A tyrosine on a strand, flanked by leucines and arginines, marks this site on the pyruvate dehydrogenase E1 component from Streptomycetaceae. Facing it is a helical minibinder of 64 residues.

Target sequence: MSDPSPPVTSSAPAFVGRTAVVLGGMYRLRTAESPLHGPRIQLLASGAAVHDVLGAQRVLGSDWGVHADVWSVASWTDLHRDALDADRARRRGEDRIPCVTARLSGTQGPVLAVSEGKRQVLDRLGPWVEQDYATLGSDGTAWPGTCEGLPGEVRVDVGTIVVTALHRLRRLGAVDPETVVNSRVRYGWRA

Starting binder: SEFTKEEVDAFLRIEKLVMEVKRTGSPEIAAEFRAATEKTLAEFGQYFDQPVLDFLYEVLKALN

Modelled complex:
């Protein structure tokens, strides 16, 4: 019995296996340059939602005194698969850390994941995010009432992301309740 | 200091190519990936924060 020959690593096969594993998951696209003082939040998004999260990061800084780091997620499914693989490896006795956990290690503030699609793919990561974790998608946020306006789908835009971020920070005691009220008025959630 | 739509879209294109290489193992897509990464660094590299630069250089390193 013989194994097949190993693939030639100087061409395509070496790129596929190692690059995908090492570089998969999520990347910090923009870091807030502010001092370490003051409230901070981690914003995760994929695809087109990255544009809205970058806009929200700017608005949070300029108008609300909140520092945001922006992360681009290449594949929510790959992050979840990696986390499941890490759990399996730990059951075998290995000291393995999920990518989402490792990337967010040492960051300040809650984590808000944003998708233009449904929340379910974001929600799945919750068990491996050690920080306070919230999700925002076309079906709203994990906390009904923070995105209440009309029933049905929510438009995921800069204003919605800002209000959701401030609400999460208020729950943690990092911003005043008046700040959240002012943001809802400013972005027209209840006009 | 602020990313343009074109800069963000160029970065997002690199991310899509990572996913295609992971899914297919295609040498042709891997070559496209290297070329797109080099073009993105040449055109936008001075505007990216260090984490994005680190990602793009790690991609190029893995291709060698």
């Amino acid at each position: 019995m013989s194994d097949p020959s190993p693939p030639v690593t100087s061409s395509a096969p070496a790129f596929v296996g190692r690059t995908a594993v090492v570089l998969g998951g999520m990347y910090r696209l923009r870091t807030a340059e502010s001092p370490l003082h003051g409230p901070r939040i981690q914003l995760l998004a994929s695809g087109a939602a990255v544009h809205d999260v970058l806009g929200a990061q700017r608005v949070l800084g300029s108008d609300w005194g909140v520092h945001a780091d922006v992360w681009s997620v290449a594949s929510w499914t790959d992050l979840h698969r990696d986390a499941l693989d890490a759990d399996r490896a730990r059951r075998r006795g290995e000291d393995r850390i999920p990518c989402v956990t490792a990337r967010l290690s040492g960051t300040q503030g809650p984590v808000l994941a944003v998708s233009e699609g449904k929340r379910q793919v974001l929600d799945r990561l919750g068990p491996w995010v050690e920080q306070d974790y919230a999700t925002l998608g076309s079906d709203g946020t994990a906390w009904p009432g923070t995105c209440e306006g009309l029933p049905g789908e929510v438009r995921v835009d800069v204003g919605t992301i800002v209000v959701t971020a401030l609400h999460r920070l208020r729950r943690l005691g990092a911003v005043d309740p008046e700040t959240v009220v002012n943001s809802r008025v400013r972005y027209g959630w209840r006009a | 200091s602020e990313f343009t739509k074109e800069e963000v879209d160029a970065f997002l294109r690199i991310e899509k190519l990572v996913m295609e290489v992971k899914r297919t193992g295609s040498p042709e897509i891997a070559a496209e990936f290297r070329a797109a990464t080099e073009k993105t660094l040449a055109e936008f590299g001075q505007y990216f924060d260090q984490p994005v630069l680190d990602f793009l250089y790690e991609v190029l390193k893995a291709l060698n």

All structures and outcomes here are computed predictions, not measurements. Each variant is made from the incumbent, the best design so far, and its replacements are kept only if it does better.

## Variant 1: positions 25 and 27

Isoleucine stands in place of Gly25, a loop residue grazing target Val16, and tyrosine in place of Pro27, which lacks a steady contact. Predicted binding goes down. No reliable pose emerges; the turn into helix 2 may depend on glycine's flexibility or proline's rigidity.

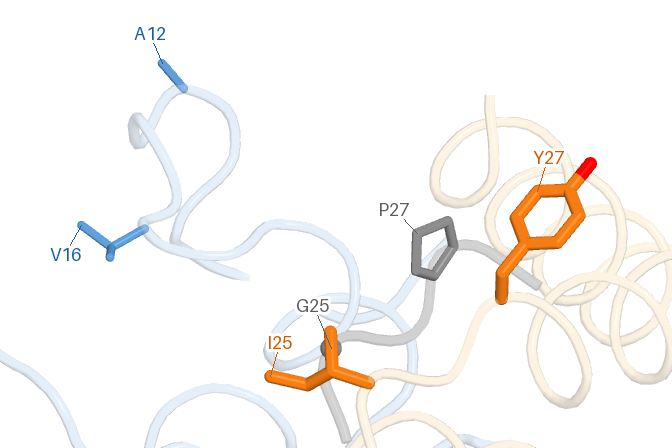
Isoleucine 25 and tyrosine 27 near target Ala12 and Val16, with old side chains gray, new ones orange and target residues blue. These views use one predicted model apiece and draw its polar contacts as dashes; the discussion ignores those that don't recur across predictions.

## Variant 2: positions 1, 11 and 52

Glutamine replaces Ser1, whose backbone hydrogen-bonds to target Arg30. Lysine replaces Phe11, which lies against target Tyr27, Leu29 and Ser72, and tryptophan replaces Val52, which shares that leucine. Together they produce a loss in modelled binding. The pose is uncertain, but charge or bulk plausibly disturbs this hydrophobic patch.

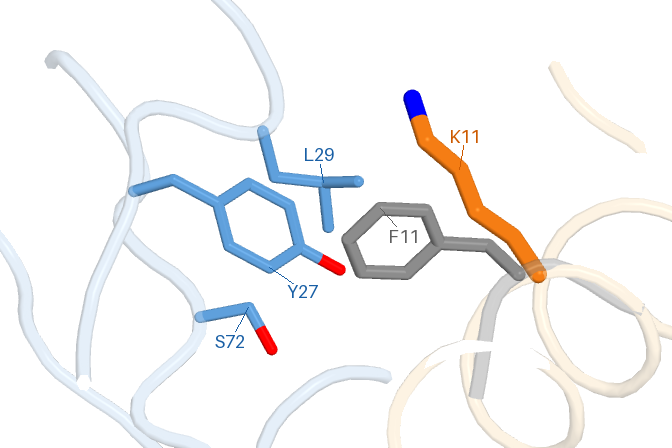
Lysine in place of Phe11, near target Tyr27, Leu29 and Ser72.

## Variant 3: positions 12, 51 and 58

Isoleucine replaces Leu12, which meets target Gly47 and Val50; glycine replaces Pro51, which meets target Arg28; and serine replaces the unengaged Glu58. Predicted affinity decreases sharply, and no dependable pose remains. Both β-branching and glycine can destabilize helices, a possible cause.

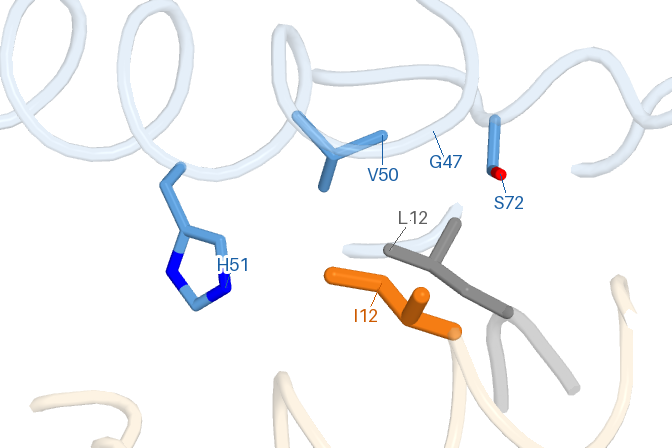
Isoleucine in place of Leu12, near target Gly47 and Val50.

## Variant 4: positions 44 and 49

Histidine stands in place of Phe44, which has no steady partner, and glutamate in place of Asp49, a loop residue touching target Arg30 and hydrogen-bonding to the target's Thr31 backbone. Binding is expected to be about the same. Glutamate keeps the arginine contact without the hydrogen bond, and neither replacement is kept.

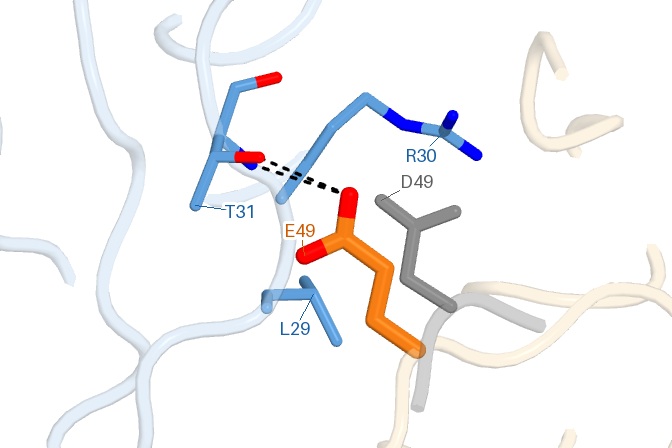
Glutamate in place of Asp49, near target Arg30 and Thr31.

## Variant 5: positions 25 and 63

Valine replaces Gly25, beside target Val16, and glutamine replaces Leu63, which rests on target Phe15. When both enter the incumbent, computed binding declines steeply. With the pose unresolved, a strained loop or a lost hydrophobic contact is only conjecture.

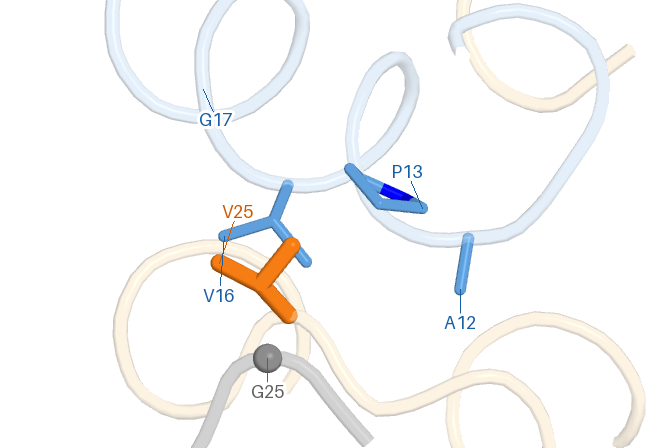
Valine in place of Gly25, laid onto the earlier pose near target Val16.

## Variant 6: positions 15 and 19

In helix 1, serine replaces Glu15, which touches target Tyr27 and Ala74 and hydrogen-bonds to target Ser72. Tyrosine replaces Met19, which covers target Ala74 and Ser75. Predicted binding goes far down, leaving no trustworthy pose. Serine may be too short, or tyrosine too bulky.

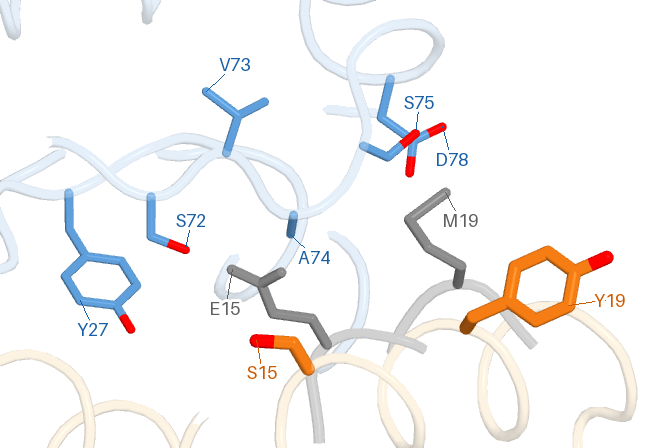
Serine 15 and tyrosine 19 near target Tyr27, Ser72, Ala74 and Ser75.

## Variant 7: positions 12, 25 and 51

Tryptophan replaces Leu12, leucine replaces Gly25 and tyrosine replaces Pro51, which adjoin target Gly47, Val16 and Arg28 respectively. The set produces a large loss in modelled binding. The binder cannot be placed reliably, perhaps because the larger side chains crowd the interface.

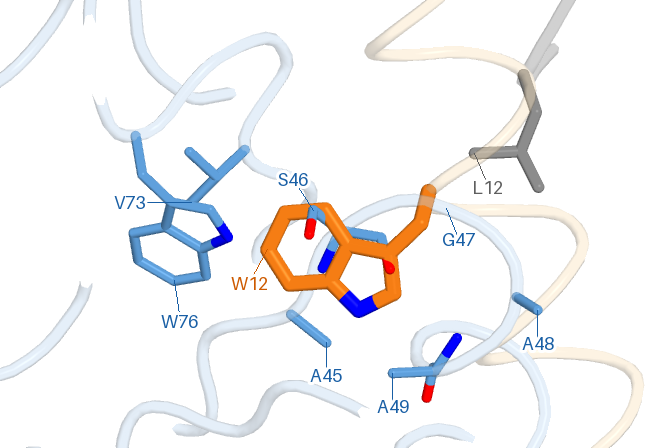
Tryptophan in place of Leu12, laid onto the earlier pose near target Gly47 and Ala48.

## Variant 8: positions 49 and 62

Glutamate again replaces Asp49, beside target Arg30 and Thr31, while isoleucine replaces Ala62, which grazes target Phe15 from helix 3. Predicted affinity increases, making this the incumbent. Glu49 adds a hydrogen bond to target Thr31, and Ile62 meets target Phe15 and Val22. Either could contribute.

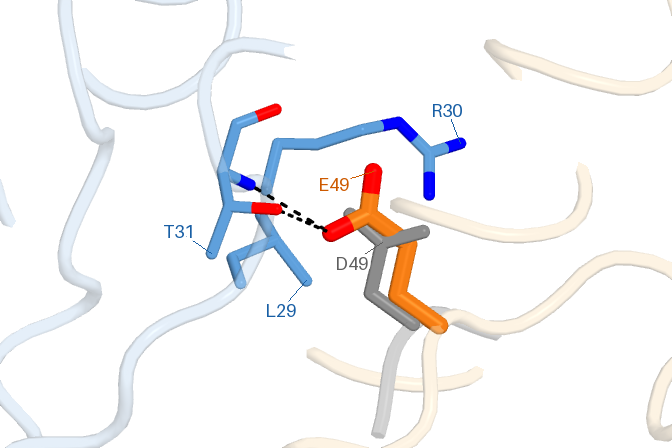
Glutamate in place of Asp49, near target Leu29, Arg30 and Thr31.

## Variant 9: position 8

Asparagine stands in place of Val8, which sits in helix 1 against target His51 and Leu54. There is reason to expect much weaker binding. No convincing pose is found, and this lone replacement suggests that the spot needs a nonpolar side chain.

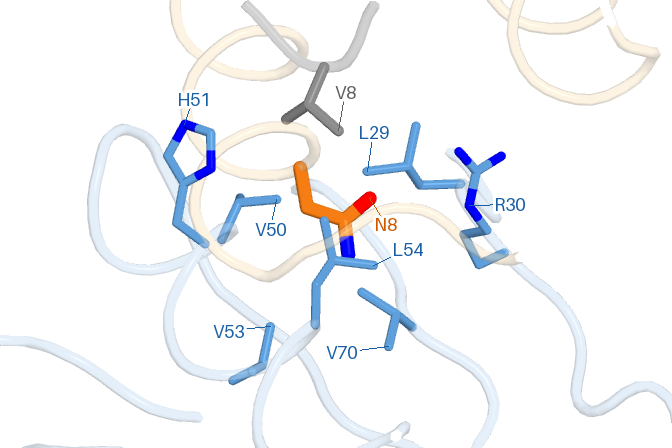
Asparagine in place of Val8, laid onto the earlier pose near target His51 and Leu54.

## Variant 10: position 9

Serine stands in place of Asp9, which hydrogen-bonds to target His51. Computed binding improves greatly, and the variant becomes the incumbent. Serine only brushes the histidine, while binder Val18 gains target Thr19 and Val22, and binder Met19 trades target Ala74 for Leu23. The carboxylate may have cost more to desolvate than its hydrogen bond repaid.

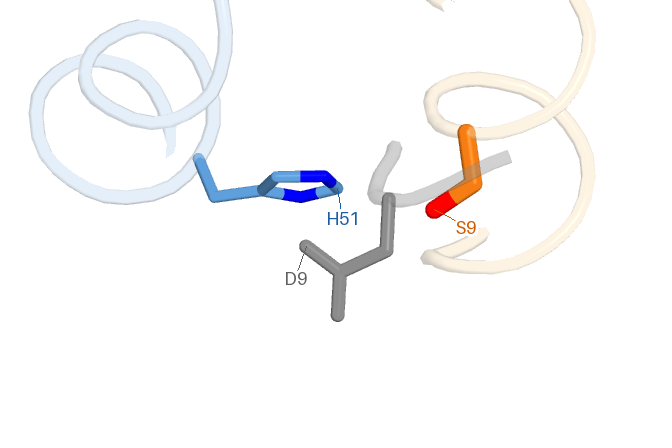
Serine in place of Asp9, beside target His51.

## Variant 11: positions 3, 11 and 62

Leucines replace Phe3, by now without a steady contact, and Phe11, which touches target Leu29 and Ser72. Alanine returns in place of Ile62, now against target Arg18 and Thr19. Predicted binding goes up, and all three are kept. In a shifted pose, Leu3 meets target Leu29 and Arg30, Leu11 and Ala62 make only glancing contacts, and binder Glu15 hydrogen-bonds to target Tyr27. Smaller side chains may let helix 1 seat better.

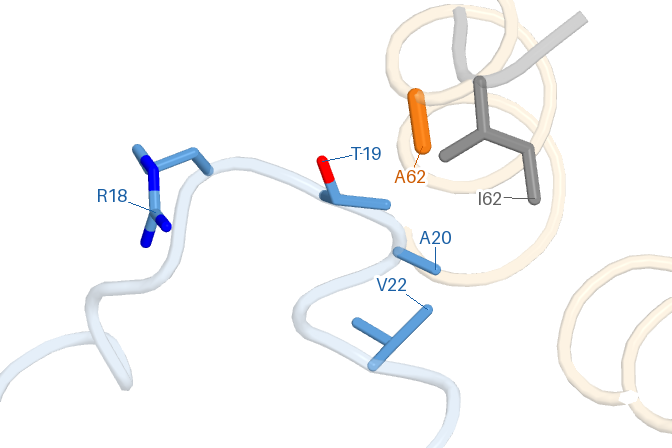
Alanine in place of Ile62, near target Arg18, Thr19 and Ala20.

## Variant 12: positions 22 and 55

Asparagine replaces Lys22, salt-bridged to target Asp78, and valine replaces Phe55, which leans on target Tyr27 from helix 3. The pair produces a loss in modelled binding. Asn22 touches target Arg18, and Val55 target Leu23 and Tyr27, apparently too little to repay the lost bridge or ring.

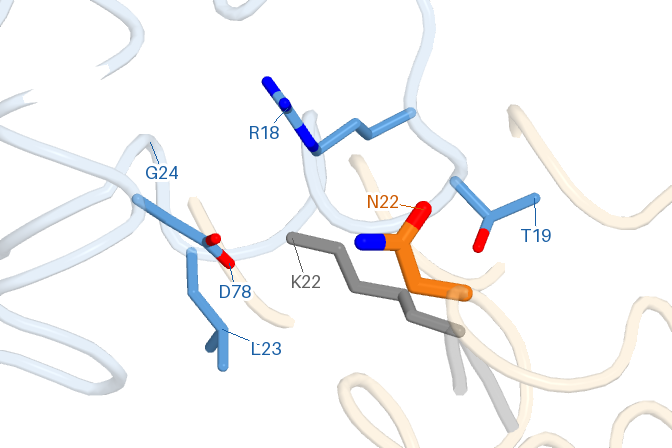
Asparagine in place of Lys22, near target Arg18 and Asp78.

## Variant 13: positions 22, 52 and 55

Arginine replaces Lys22, the partner of target Asp78, while tyrosine replaces Val52 and leucine replaces Phe55, both on target Tyr27. Predicted affinity decreases markedly. No pose is credible, though disrupted packing around the target tyrosine is a possible cause.

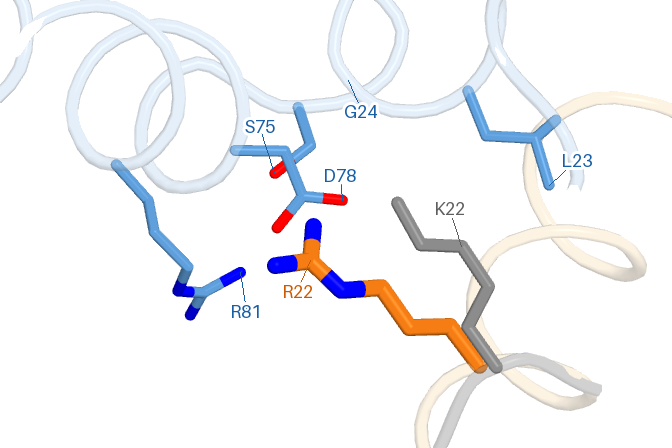
Arginine in place of Lys22, laid onto the earlier pose near target Asp78 and Arg81.

## Variant 14: positions 9 and 15

Asparagine replaces Ser9, which skims target His51, and histidine replaces Glu15, hydrogen-bonded to target Tyr27 and Ser72. The binder is predicted to hold the target more firmly and becomes the incumbent. Asn9 hydrogen-bonds to target His51, and His15 keeps the tyrosine bond and contact with target Ala74. Hydrogen bonding without negative charge may suit this surface.

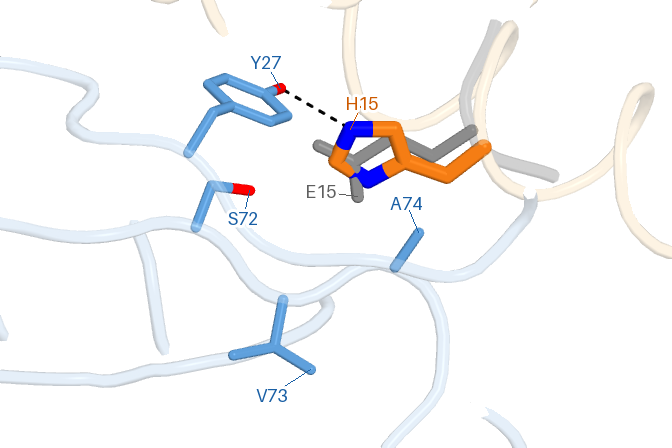
Histidine in place of Glu15, near target Tyr27, Ser72 and Ala74.

## Variant 15: positions 2, 19 and 55

Glutamines replace Glu2, salt-bridged to target Arg58, and Met19, on target Ser75; leucine replaces Phe55, on target Tyr27. Binding is expected to be far weaker. The pose shifts, Gln19 hydrogen-bonds to target Asp78, and Leu55 spans target Val22, Leu23 and Tyr27. Losing the salt bridge or the ring may outweigh these contacts.

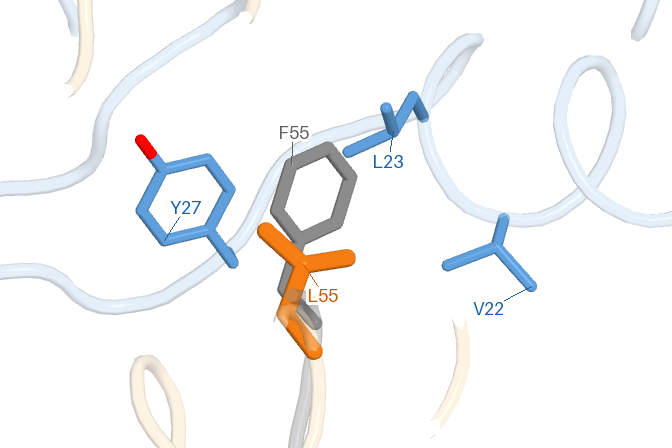
Leucine in place of Phe55, with the old binder laid onto the new pose near target Leu23 and Tyr27.

## Variant 16: positions 8 and 55

Glutamine stands in place of Val8, now against target Val50 and His51, and tryptophan in place of Phe55, on target Tyr27. Computed binding declines steeply. The binder moves, with Gln8 hydrogen-bonding to target His51 and Trp55 staying on the tyrosine. Polarity at position 8 is again suspect, though the larger ring may share the blame.

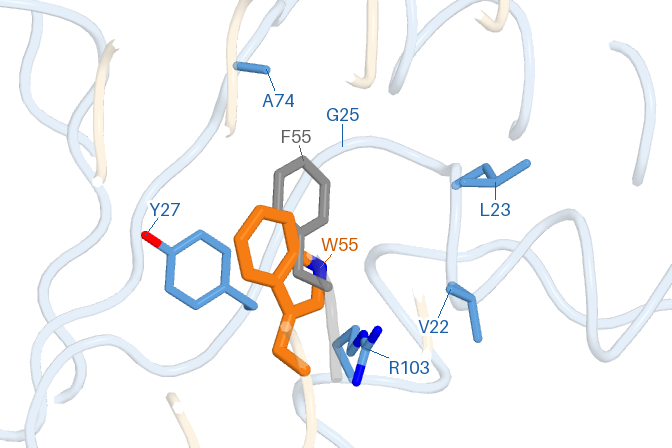
Tryptophan in place of Phe55, near target Leu23 and Tyr27.

## Variant 17: positions 55 and 58

Methionine replaces Phe55, on target Tyr27, and valine replaces Glu58, now touching target Val21. Predicted binding goes down. Met55 still meets the tyrosine, but Val58 has no steady partner, and binder Leu63 leaves target Leu23, suggesting a looser helix 3.

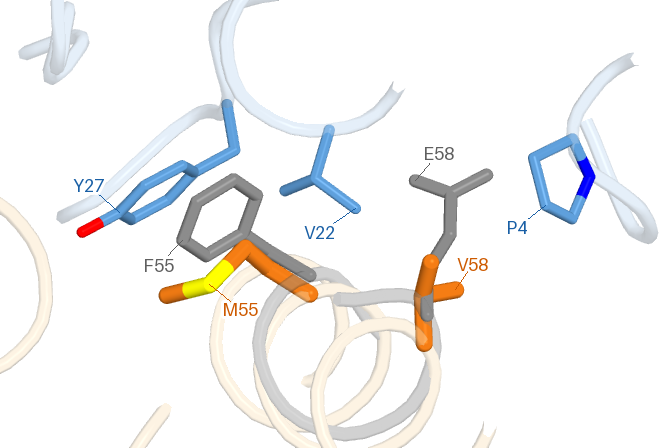
Methionine 55 and valine 58, with the old binder laid onto the new pose near target Val22 and Tyr27.

## Variant 18: positions 18, 51 and 58

Tyrosine replaces Val18, glutamate replaces Pro51 and phenylalanine replaces Glu58, which touch target Leu23, Arg28 and Val21 respectively. Together they produce a loss in modelled binding. Glu51 forms salt bridges with target Arg28 and Arg103, and Phe58 meets target Thr19, Val22 and Leu23, gains that do not explain the result. The cost may lie at that leucine, which Tyr18 only grazes and binder Lys22 and Leu63 release.

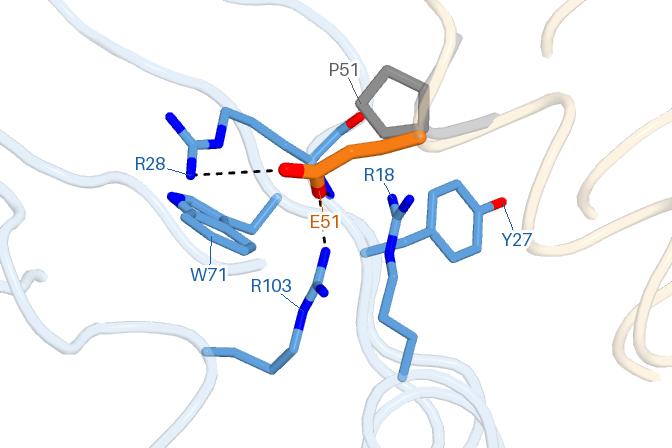
Glutamate in place of Pro51, near target Arg28 and Arg103.

## What the target wants

Variant 14 is the best overall, with far better predicted binding than the start. It differs by Leu3, Asn9, Leu11, His15 and Glu49.

Final binder: SELTKEEVNALLRIHKLVMEVKRTGSPEIAAEFRAATEKTLAEFGQYFEQPVLDFLYEVLKALN

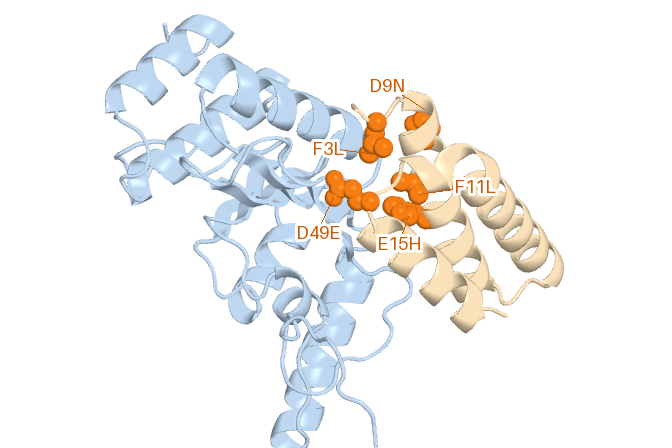
The final complex, with the target pale blue, the binder pale orange and side chains differing from the start as orange spheres.

The predictions favor enclosing target Tyr27 with a hydrogen-bonding side chain at binder position 15, valine at 52 and phenylalanine at 55. Every variant replacing Phe55 fares worse, although none changes it alone. Aliphatic residues suit positions 3, 8 and 12, facing target Leu29, Val50 and Gly47, while position 9 prefers a small, neutral polar residue beside target His51. At the rim, the favored design pairs Glu2 with target Arg58, Lys22 with target Asp78, and Glu49 with target Thr31.

The clearest things to avoid, each isolated by a single replacement, are a polar amide at position 8 and aspartate at 9. Combined replacements also caution against enlarging Gly25 or Val52 and against replacing Leu12, Met19 or Pro51.